Mutating a minibinder against the Putative CND01770-like protein from Xylariales

Target, Putative CND01770-like: MLSTPHKPTEIISGRITDYAVPTCRDGAGNIRCTALFPVKNATCYTIRWRTEGVLTHTTAEVRSAVQGRLLYYRDTNGDWTPDAHRLVYLDFMPKVPGTGNSTVAYRVTTCE

Starting binder: MSSRVQRRREVAGYVIELRDNELVIAPLDPSDPGTVRNRLPFPDNASQATKEEAADAAIRELEEAQQ

The structures and binding effects described here all come from computational prediction, not from measurement.

1. Where D44S+E53A is made, this binder's predicted affinity climbs. Binder position 44, in a loop, has no lasting contact with the target as either residue, and helix position 53 only grazes target P38 before and after. Elsewhere, binder N38 gains a hydrogen bond to the backbone of target A65. Removing negative charge may help, but the local contacts do not explain the gain, and neither mutation can be credited alone. This candidate becomes the working design.

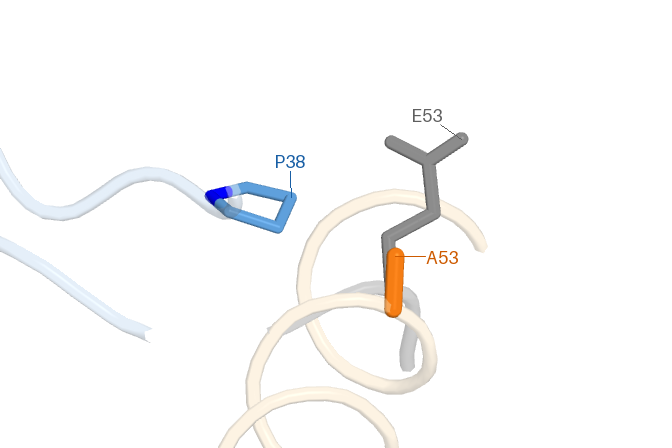
Binder E53A beside target P38, with the old side chain in gray, the new one in orange and the target in blue. Only one of the repeated predictions is pictured each time, with dashes for its possible hydrogen bonds; the description keeps to bonds found in a majority of the models.

2. Predicted binding verdict on E61D: much worse. From the binder's helix, E61 forms a salt bridge with target R86, hydrogen bonds to target S64 and the L87 backbone, and rests against target V66 and R86. With aspartate, the binder can no longer be placed reliably on the target. The charge is the same but the side chain is one methylene shorter, which suggests that this site depends on reach. E61 stays.

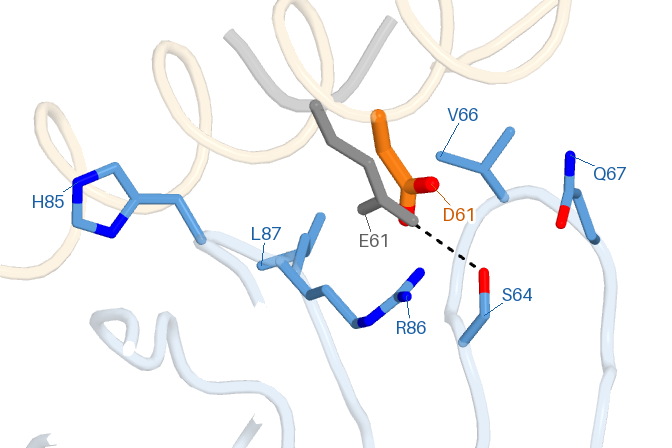
Binder E61D among target S64, V66, R86 and L87.

3. It would seem from the modelling that L40E leaves affinity for the target lower. Binder L40, on the fourth strand, lies against target I31 and L36, whereas glutamate keeps only L36. The binder shifts: its P41 meets target I31 and its A53 meets target P38, but its I25 leaves target V66, and its N38 loses both target I31 and the A65 backbone hydrogen bond. A carboxylate may be awkward on this nonpolar patch, though the cost could also lie in the rearrangement. The mutation is dropped.

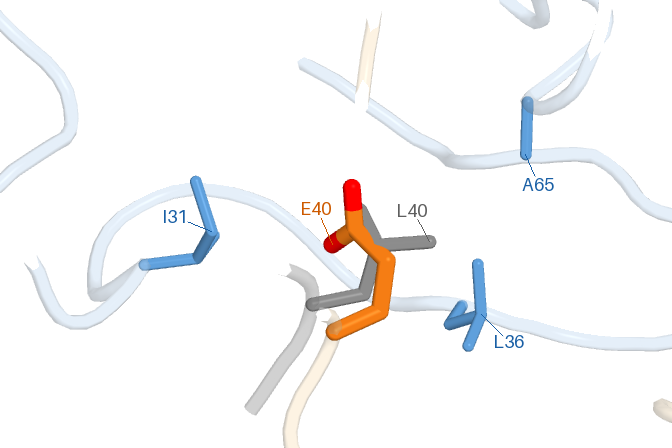
Binder L40E with target I31, L36 and A65.

4. Let's talk about Y14L+L40E. The pair makes little difference to predicted binding. Binder Y14, on the second strand, only brushes target V66, and leucine there finds no regular partner. Binder E40 again keeps target L36 without I31, the pose moves, and binder N38 parts from target I31. This time the hydrogen bond to target A65 is not lost. Since L40E alone is worse, Y14L appears to offset it, perhaps indirectly. The working design is unchanged.

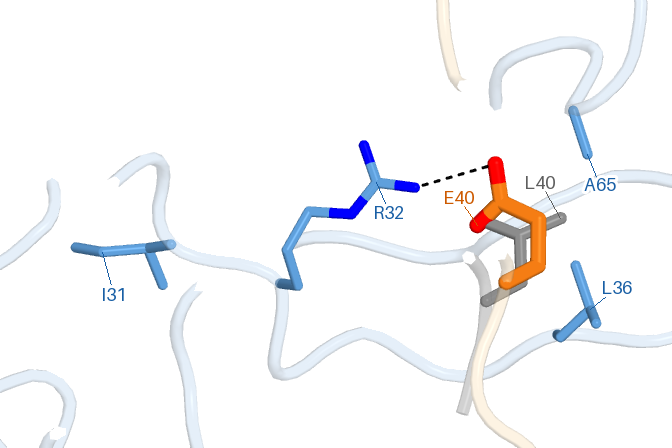
Binder L40E with target I31, R32, L36 and A65.

5. The computed outcome of A58S+E64M for engagement of the target is a large loss. In the working design's helix, A58 sits against target L87, while E64 just reaches target H85. The candidate has no dependable bound structure. A polar hydroxyl may be unwelcome where alanine's methyl group meets leucine, but the methionine could also contribute. Neither mutation is kept.

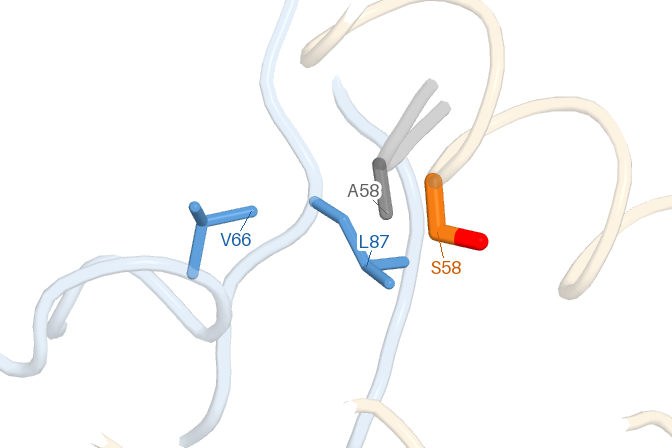
Binder A58S near target V66 and L87.

6. With I25F+V36A, the binder's expected affinity drops. Binder I25, on the third strand, nestles against target A65 and V66, and phenylalanine retains only V66. Binder loop position 36 skims target R25 either way. Binder A53 gains contact with target P38, but binder N38 loses target I31 and its hydrogen bond to the A65 backbone. The larger ring plausibly disturbs the fit along this target loop, although its effect is not separated from that of V36A. Both are set aside.

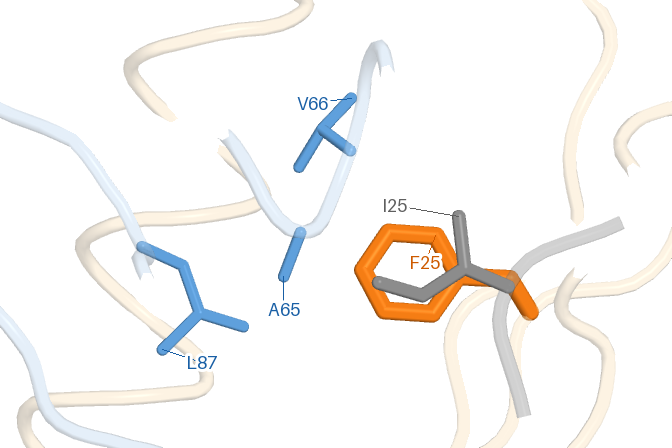
Binder I25F with target A65, V66 and L87.

7. The modelled verdict on R60K+E61K: binding is greatly weakened. Binder R60 leans on target H85 and hydrogen bonds to it, while binder E61 ties together target S64, V66, R86 and L87. With the lysines, no trustworthy binding arrangement emerges. Reversing the charge opposite target R86 would turn attraction into repulsion, a likely cause given the sensitivity to E61D, though R60K may share the blame. The working design keeps R60 and E61.

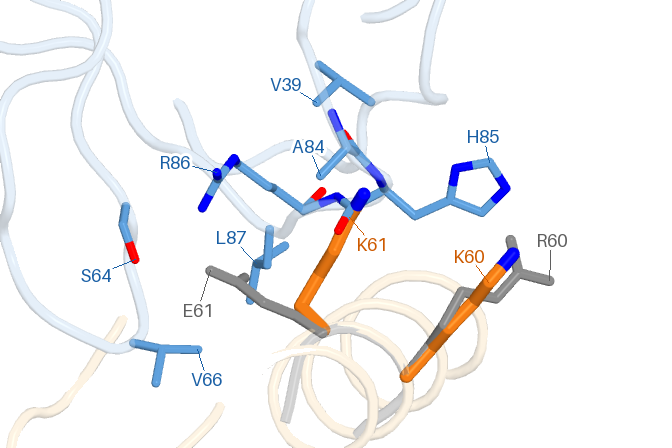
Binder R60K+E61K laid onto the earlier design's pose, with target S64, V66, H85, R86 and L87.

8. It would seem that P41N leaves predicted affinity about where it was. Binder P41, on the fourth strand, rests on target T34. Asparagine instead makes glancing contact along target I31, R32, C33 and T34, and a backbone-to-backbone hydrogen bond appears between binder R39 and target I31. Looser packing and the new bond may roughly cancel. The mutation is not carried forward.

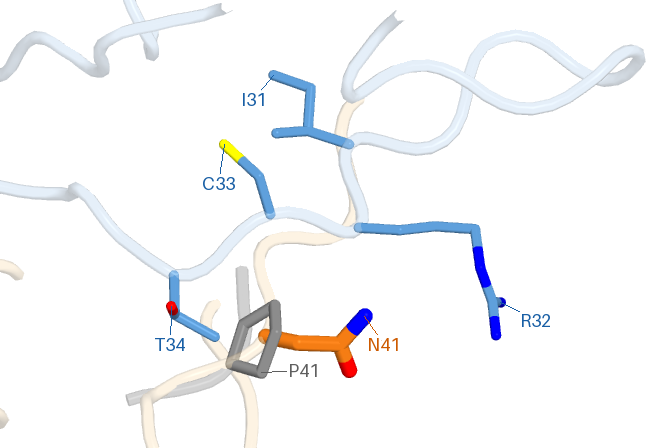
Binder P41N alongside target I31, R32, C33 and T34.

9. Let's talk about P33N. It does not appreciably change modelled binding. Position 33 lies in a binder loop, and neither proline nor asparagine there holds any persistent contact with the target. Replacing proline generally frees the backbone, but this spot seems too far from the interface for that to matter. P33 remains.

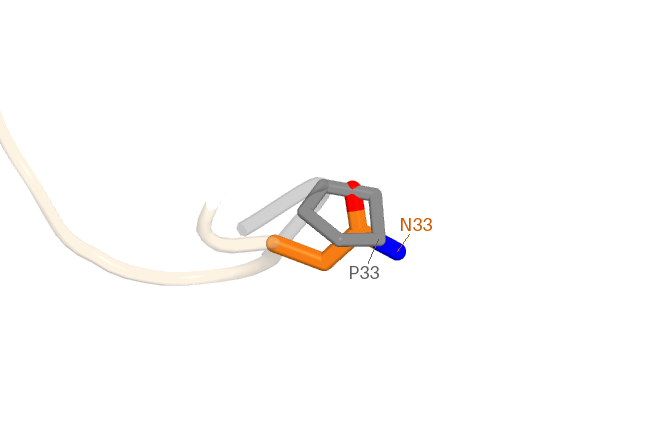
Binder P33N, with no target residue close enough to be drawn.

10. The outcome of A54N for predicted engagement of the target is an improvement. Binder A54, in the helix, touches target L87. Asparagine preserves that contact and also reaches target L36. Although the new side chain is polar, no hydrogen bond to the target appears, so the benefit probably comes from filling a little more space between these leucines. A54N joins D44S+E53A in the working design.

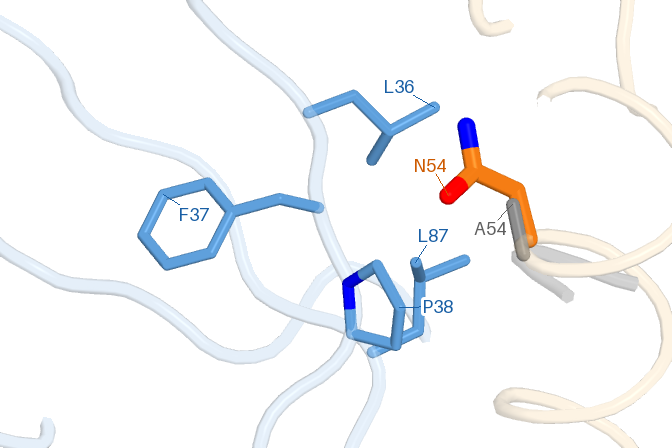
Binder A54N with target L36, F37, P38 and L87.

11. Where E64D is made, computed affinity is essentially preserved. In the current working design, helix residue E64 lies against target H85, and the shorter aspartate only just reaches it. That contact apparently contributes little, in contrast to those of binder position 61, where the same shortening is very costly. The working design retains E64.

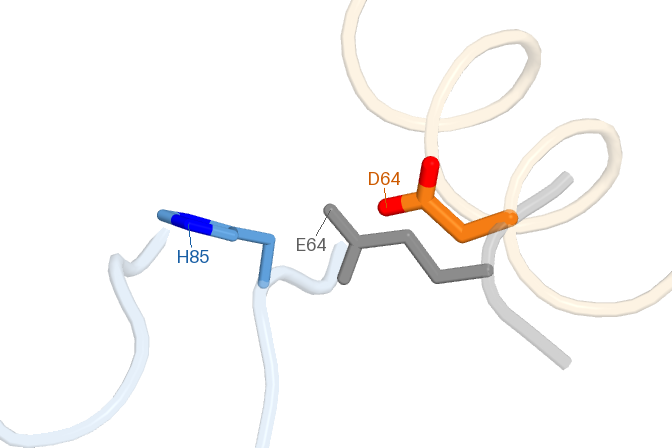
Binder E64D beside target H85.

12. Predicted binding verdict on P43Q: improved. In the working design, P43 on the fourth strand has no sustained contact with the target. Glutamine lies across target I12 and T34 and hydrogen bonds to target Y106 and the S13 backbone, while binder P41 picks up contact with target T34. An amide can both donate and accept hydrogen bonds, and glutamine seems long enough to deliver it to these partners. P43Q enters the working design.

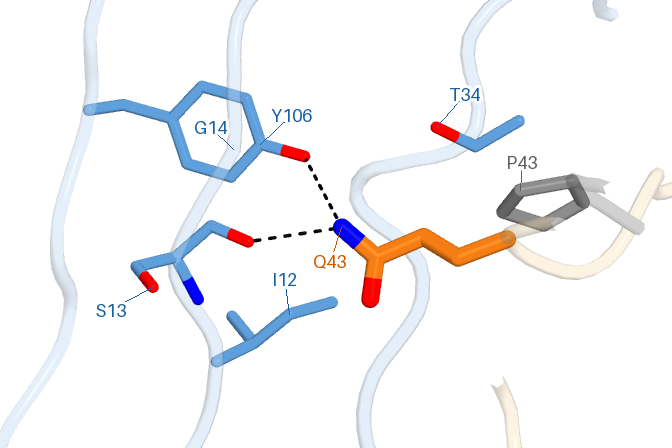
Binder P43Q with target I12, S13, G14, T34 and Y106.

13. It would seem that A58K leaves expected affinity far lower. The methyl group of binder A58 fits against target L87, and with lysine there the prediction cannot settle on a bound position. A long, charged side chain probably has no room where the helix comes this close to the target. The earlier candidate containing A58S is consistent with a need for something small and nonpolar. A58 stays.

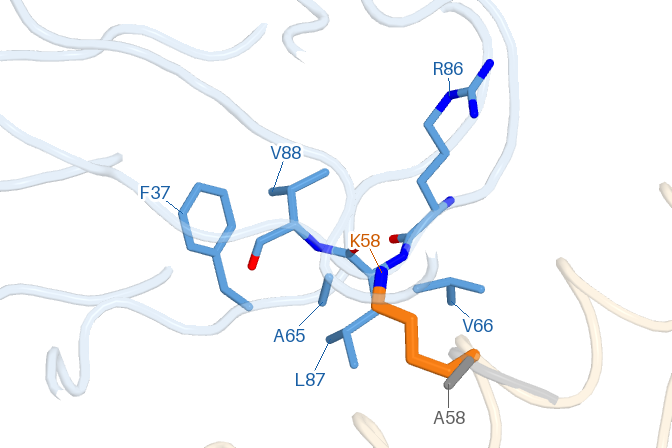
Binder A58K laid onto the earlier design's pose, with target A65, V66, R86 and L87.

14. Let's talk about A57E. It is predicted to hurt binding badly. Binder A57, in the helix, contacts target P38 and L87. Glutamate keeps both and adds target R86, including a hydrogen bond to its backbone. Binder L23 also reaches target L36, and binder R60 bonds to the target H85 backbone. However, binder N38 loses its bond to the target V66 backbone, and binder L40 and P41 leave target I31 and T34, respectively. Accommodating the larger, charged residue may pull the fourth strand out of place, so added contacts need not mean a better fit. The mutation is discarded.

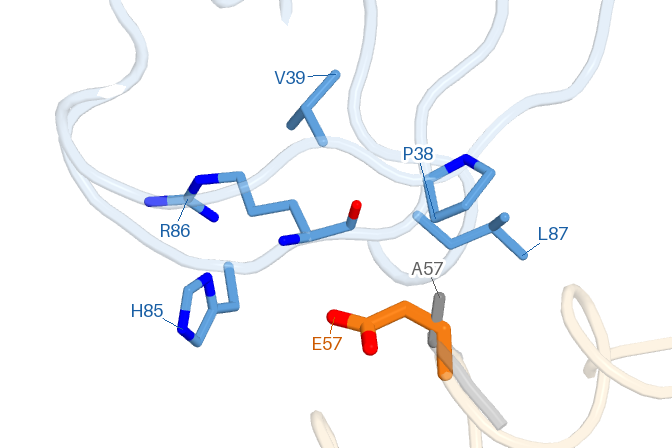
Binder A57E with target P38, H85, R86 and L87.

15. For modelled engagement of the target, the outcome of L40F+R60E is little change. At binder position 40, phenylalanine keeps target L36 and A65 and trades I31 for Y89. At binder position 60, glutamate gives up the packing and hydrogen bond with target H85. Binder Y14 and L23 gain contact with target V66 and L36, respectively, while binder N38 loses its bonds to the backbone of target A65 and V66. The mutations may each be tolerated, or they may offset one another. Neither is adopted.

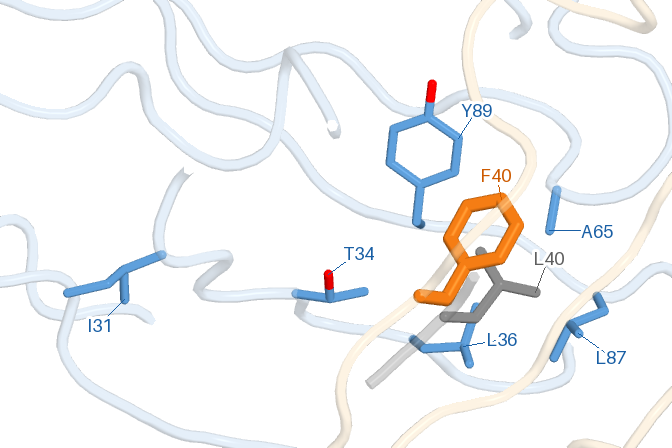
Binder L40F with target I31, L36, A65 and Y89.

16. Where A57F is made, predicted affinity falls steeply. The ring at binder position 57 still meets target P38, but it contacts target H85 and R86 in place of L87. Binder N38 also loses its hydrogen bond to the target V66 backbone, as it does with A57E. Since a charged and an aromatic replacement both fare poorly, size is the likely common problem. The working design keeps A57.

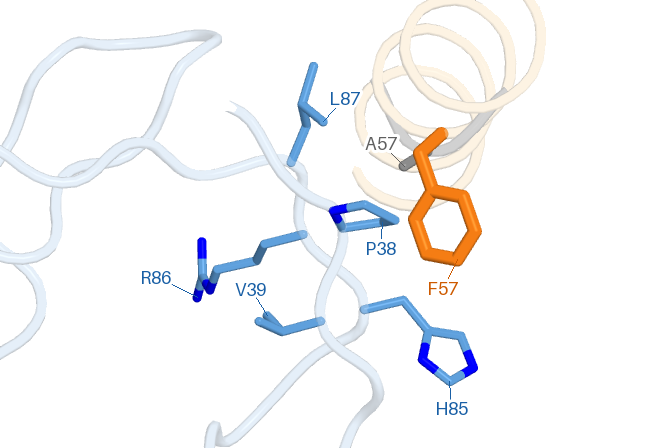
Binder A57F with target P38, H85, R86 and L87.

17. The computed verdict on P41L: binding is about steady. Binder P41 now lies along target loop residues I31, R32 and T34, whereas leucine engages only R32. Together with P41N, this suggests that the exact packing at this position is not critical. Proline is retained.

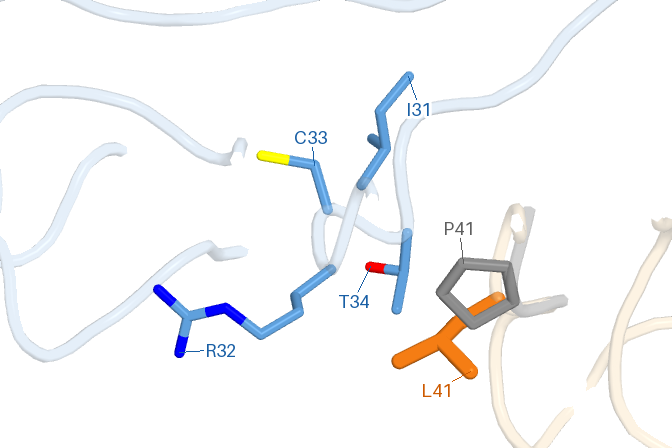
Binder P41L alongside target I31, R32, C33 and T34.

18. It would seem that N38S leaves modelled affinity roughly where it was. Binder N38, on the fourth strand, hydrogen bonds to the backbone of target A65 and V66. Serine keeps the A65 bond, gives up the V66 bond and settles against target I31. A smaller polar side chain apparently serves about as well, with the new packing perhaps covering the difference. N38 remains in the working design.

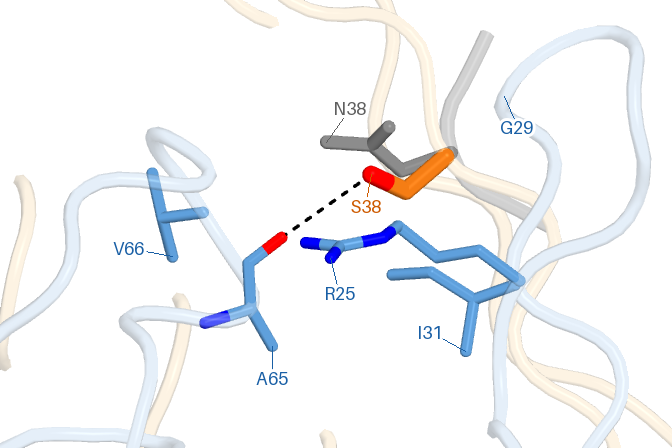
Binder N38S with target I31, A65 and V66.

19. Let's talk about L40K+A57S. The pair is expected to hurt binding. Lysine at binder position 40 keeps target L36 and A65 and exchanges I31 for Y89. Serine at binder position 57 keeps target P38 and L87 and adds hydrogen bonds to the backbone of target R86 and L87. Meanwhile, binder N38 loses its bonds to target A65 and V66. That also happens with L40F+R60E at no net cost, so the price of burying charged or polar groups may be the better explanation. Neither mutation can be blamed alone, and neither is kept.

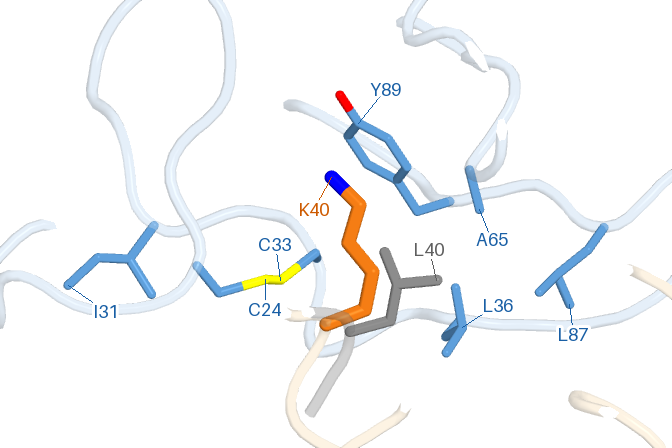
Binder L40K with target I31, L36, A65 and Y89.

The best design overall carries P43Q+D44S+E53A+A54N, and it is predicted to bind far better than the starting binder.

Final binder: MSSRVQRRREVAGYVIELRDNELVIAPLDPSDPGTVRNRLPFQSNASQATKEANADAAIRELEEAQQ

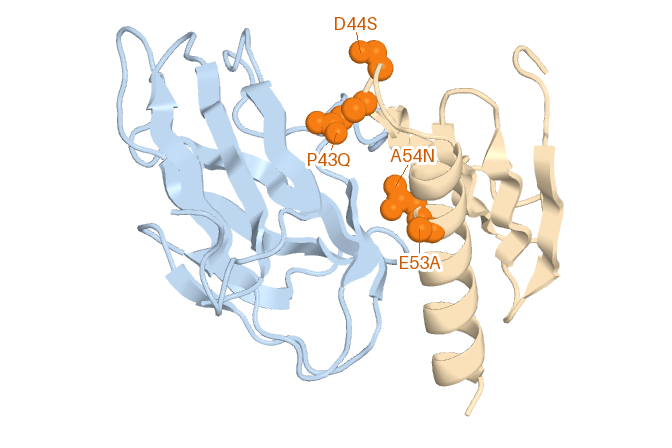
The whole final complex, with the target in pale blue, the binder in pale orange and the side chains that differ from the start as orange spheres.

The predictions favor a binder whose helix sits close against target P38 and L87 and is anchored by glutamate at binder position 61. That side chain appears to need both its negative charge, to pair with target R86, and its length, to reach the target L87 backbone. Alanine is preferred at binder positions 57 and 58, while position 54 benefits from the somewhat larger asparagine, which spans target L36 and L87. D44S+E53A is favored as a pair, for reasons the contacts leave unclear.

Along the binder's fourth strand, the predictions favor glutamine at position 43 to hydrogen bond with target S13 and Y106. Asparagine or serine suits binder position 38, facing the target A65 backbone. Leucine is a sound choice at binder position 40, where it joins binder F42 against target L36, while binder I25 and L62 provide nonpolar cover for target V66. Binder positions 33, 41 and 64 tolerate the single mutations tried.

For predicted affinity, the main things to avoid in the binder are shortening E61 or reversing its charge, and putting large side chains at positions 57 or 58. Charge at position 40 and an aromatic ring at position 25 also look risky, though the first depends on the accompanying mutation and the second is seen only in a pair.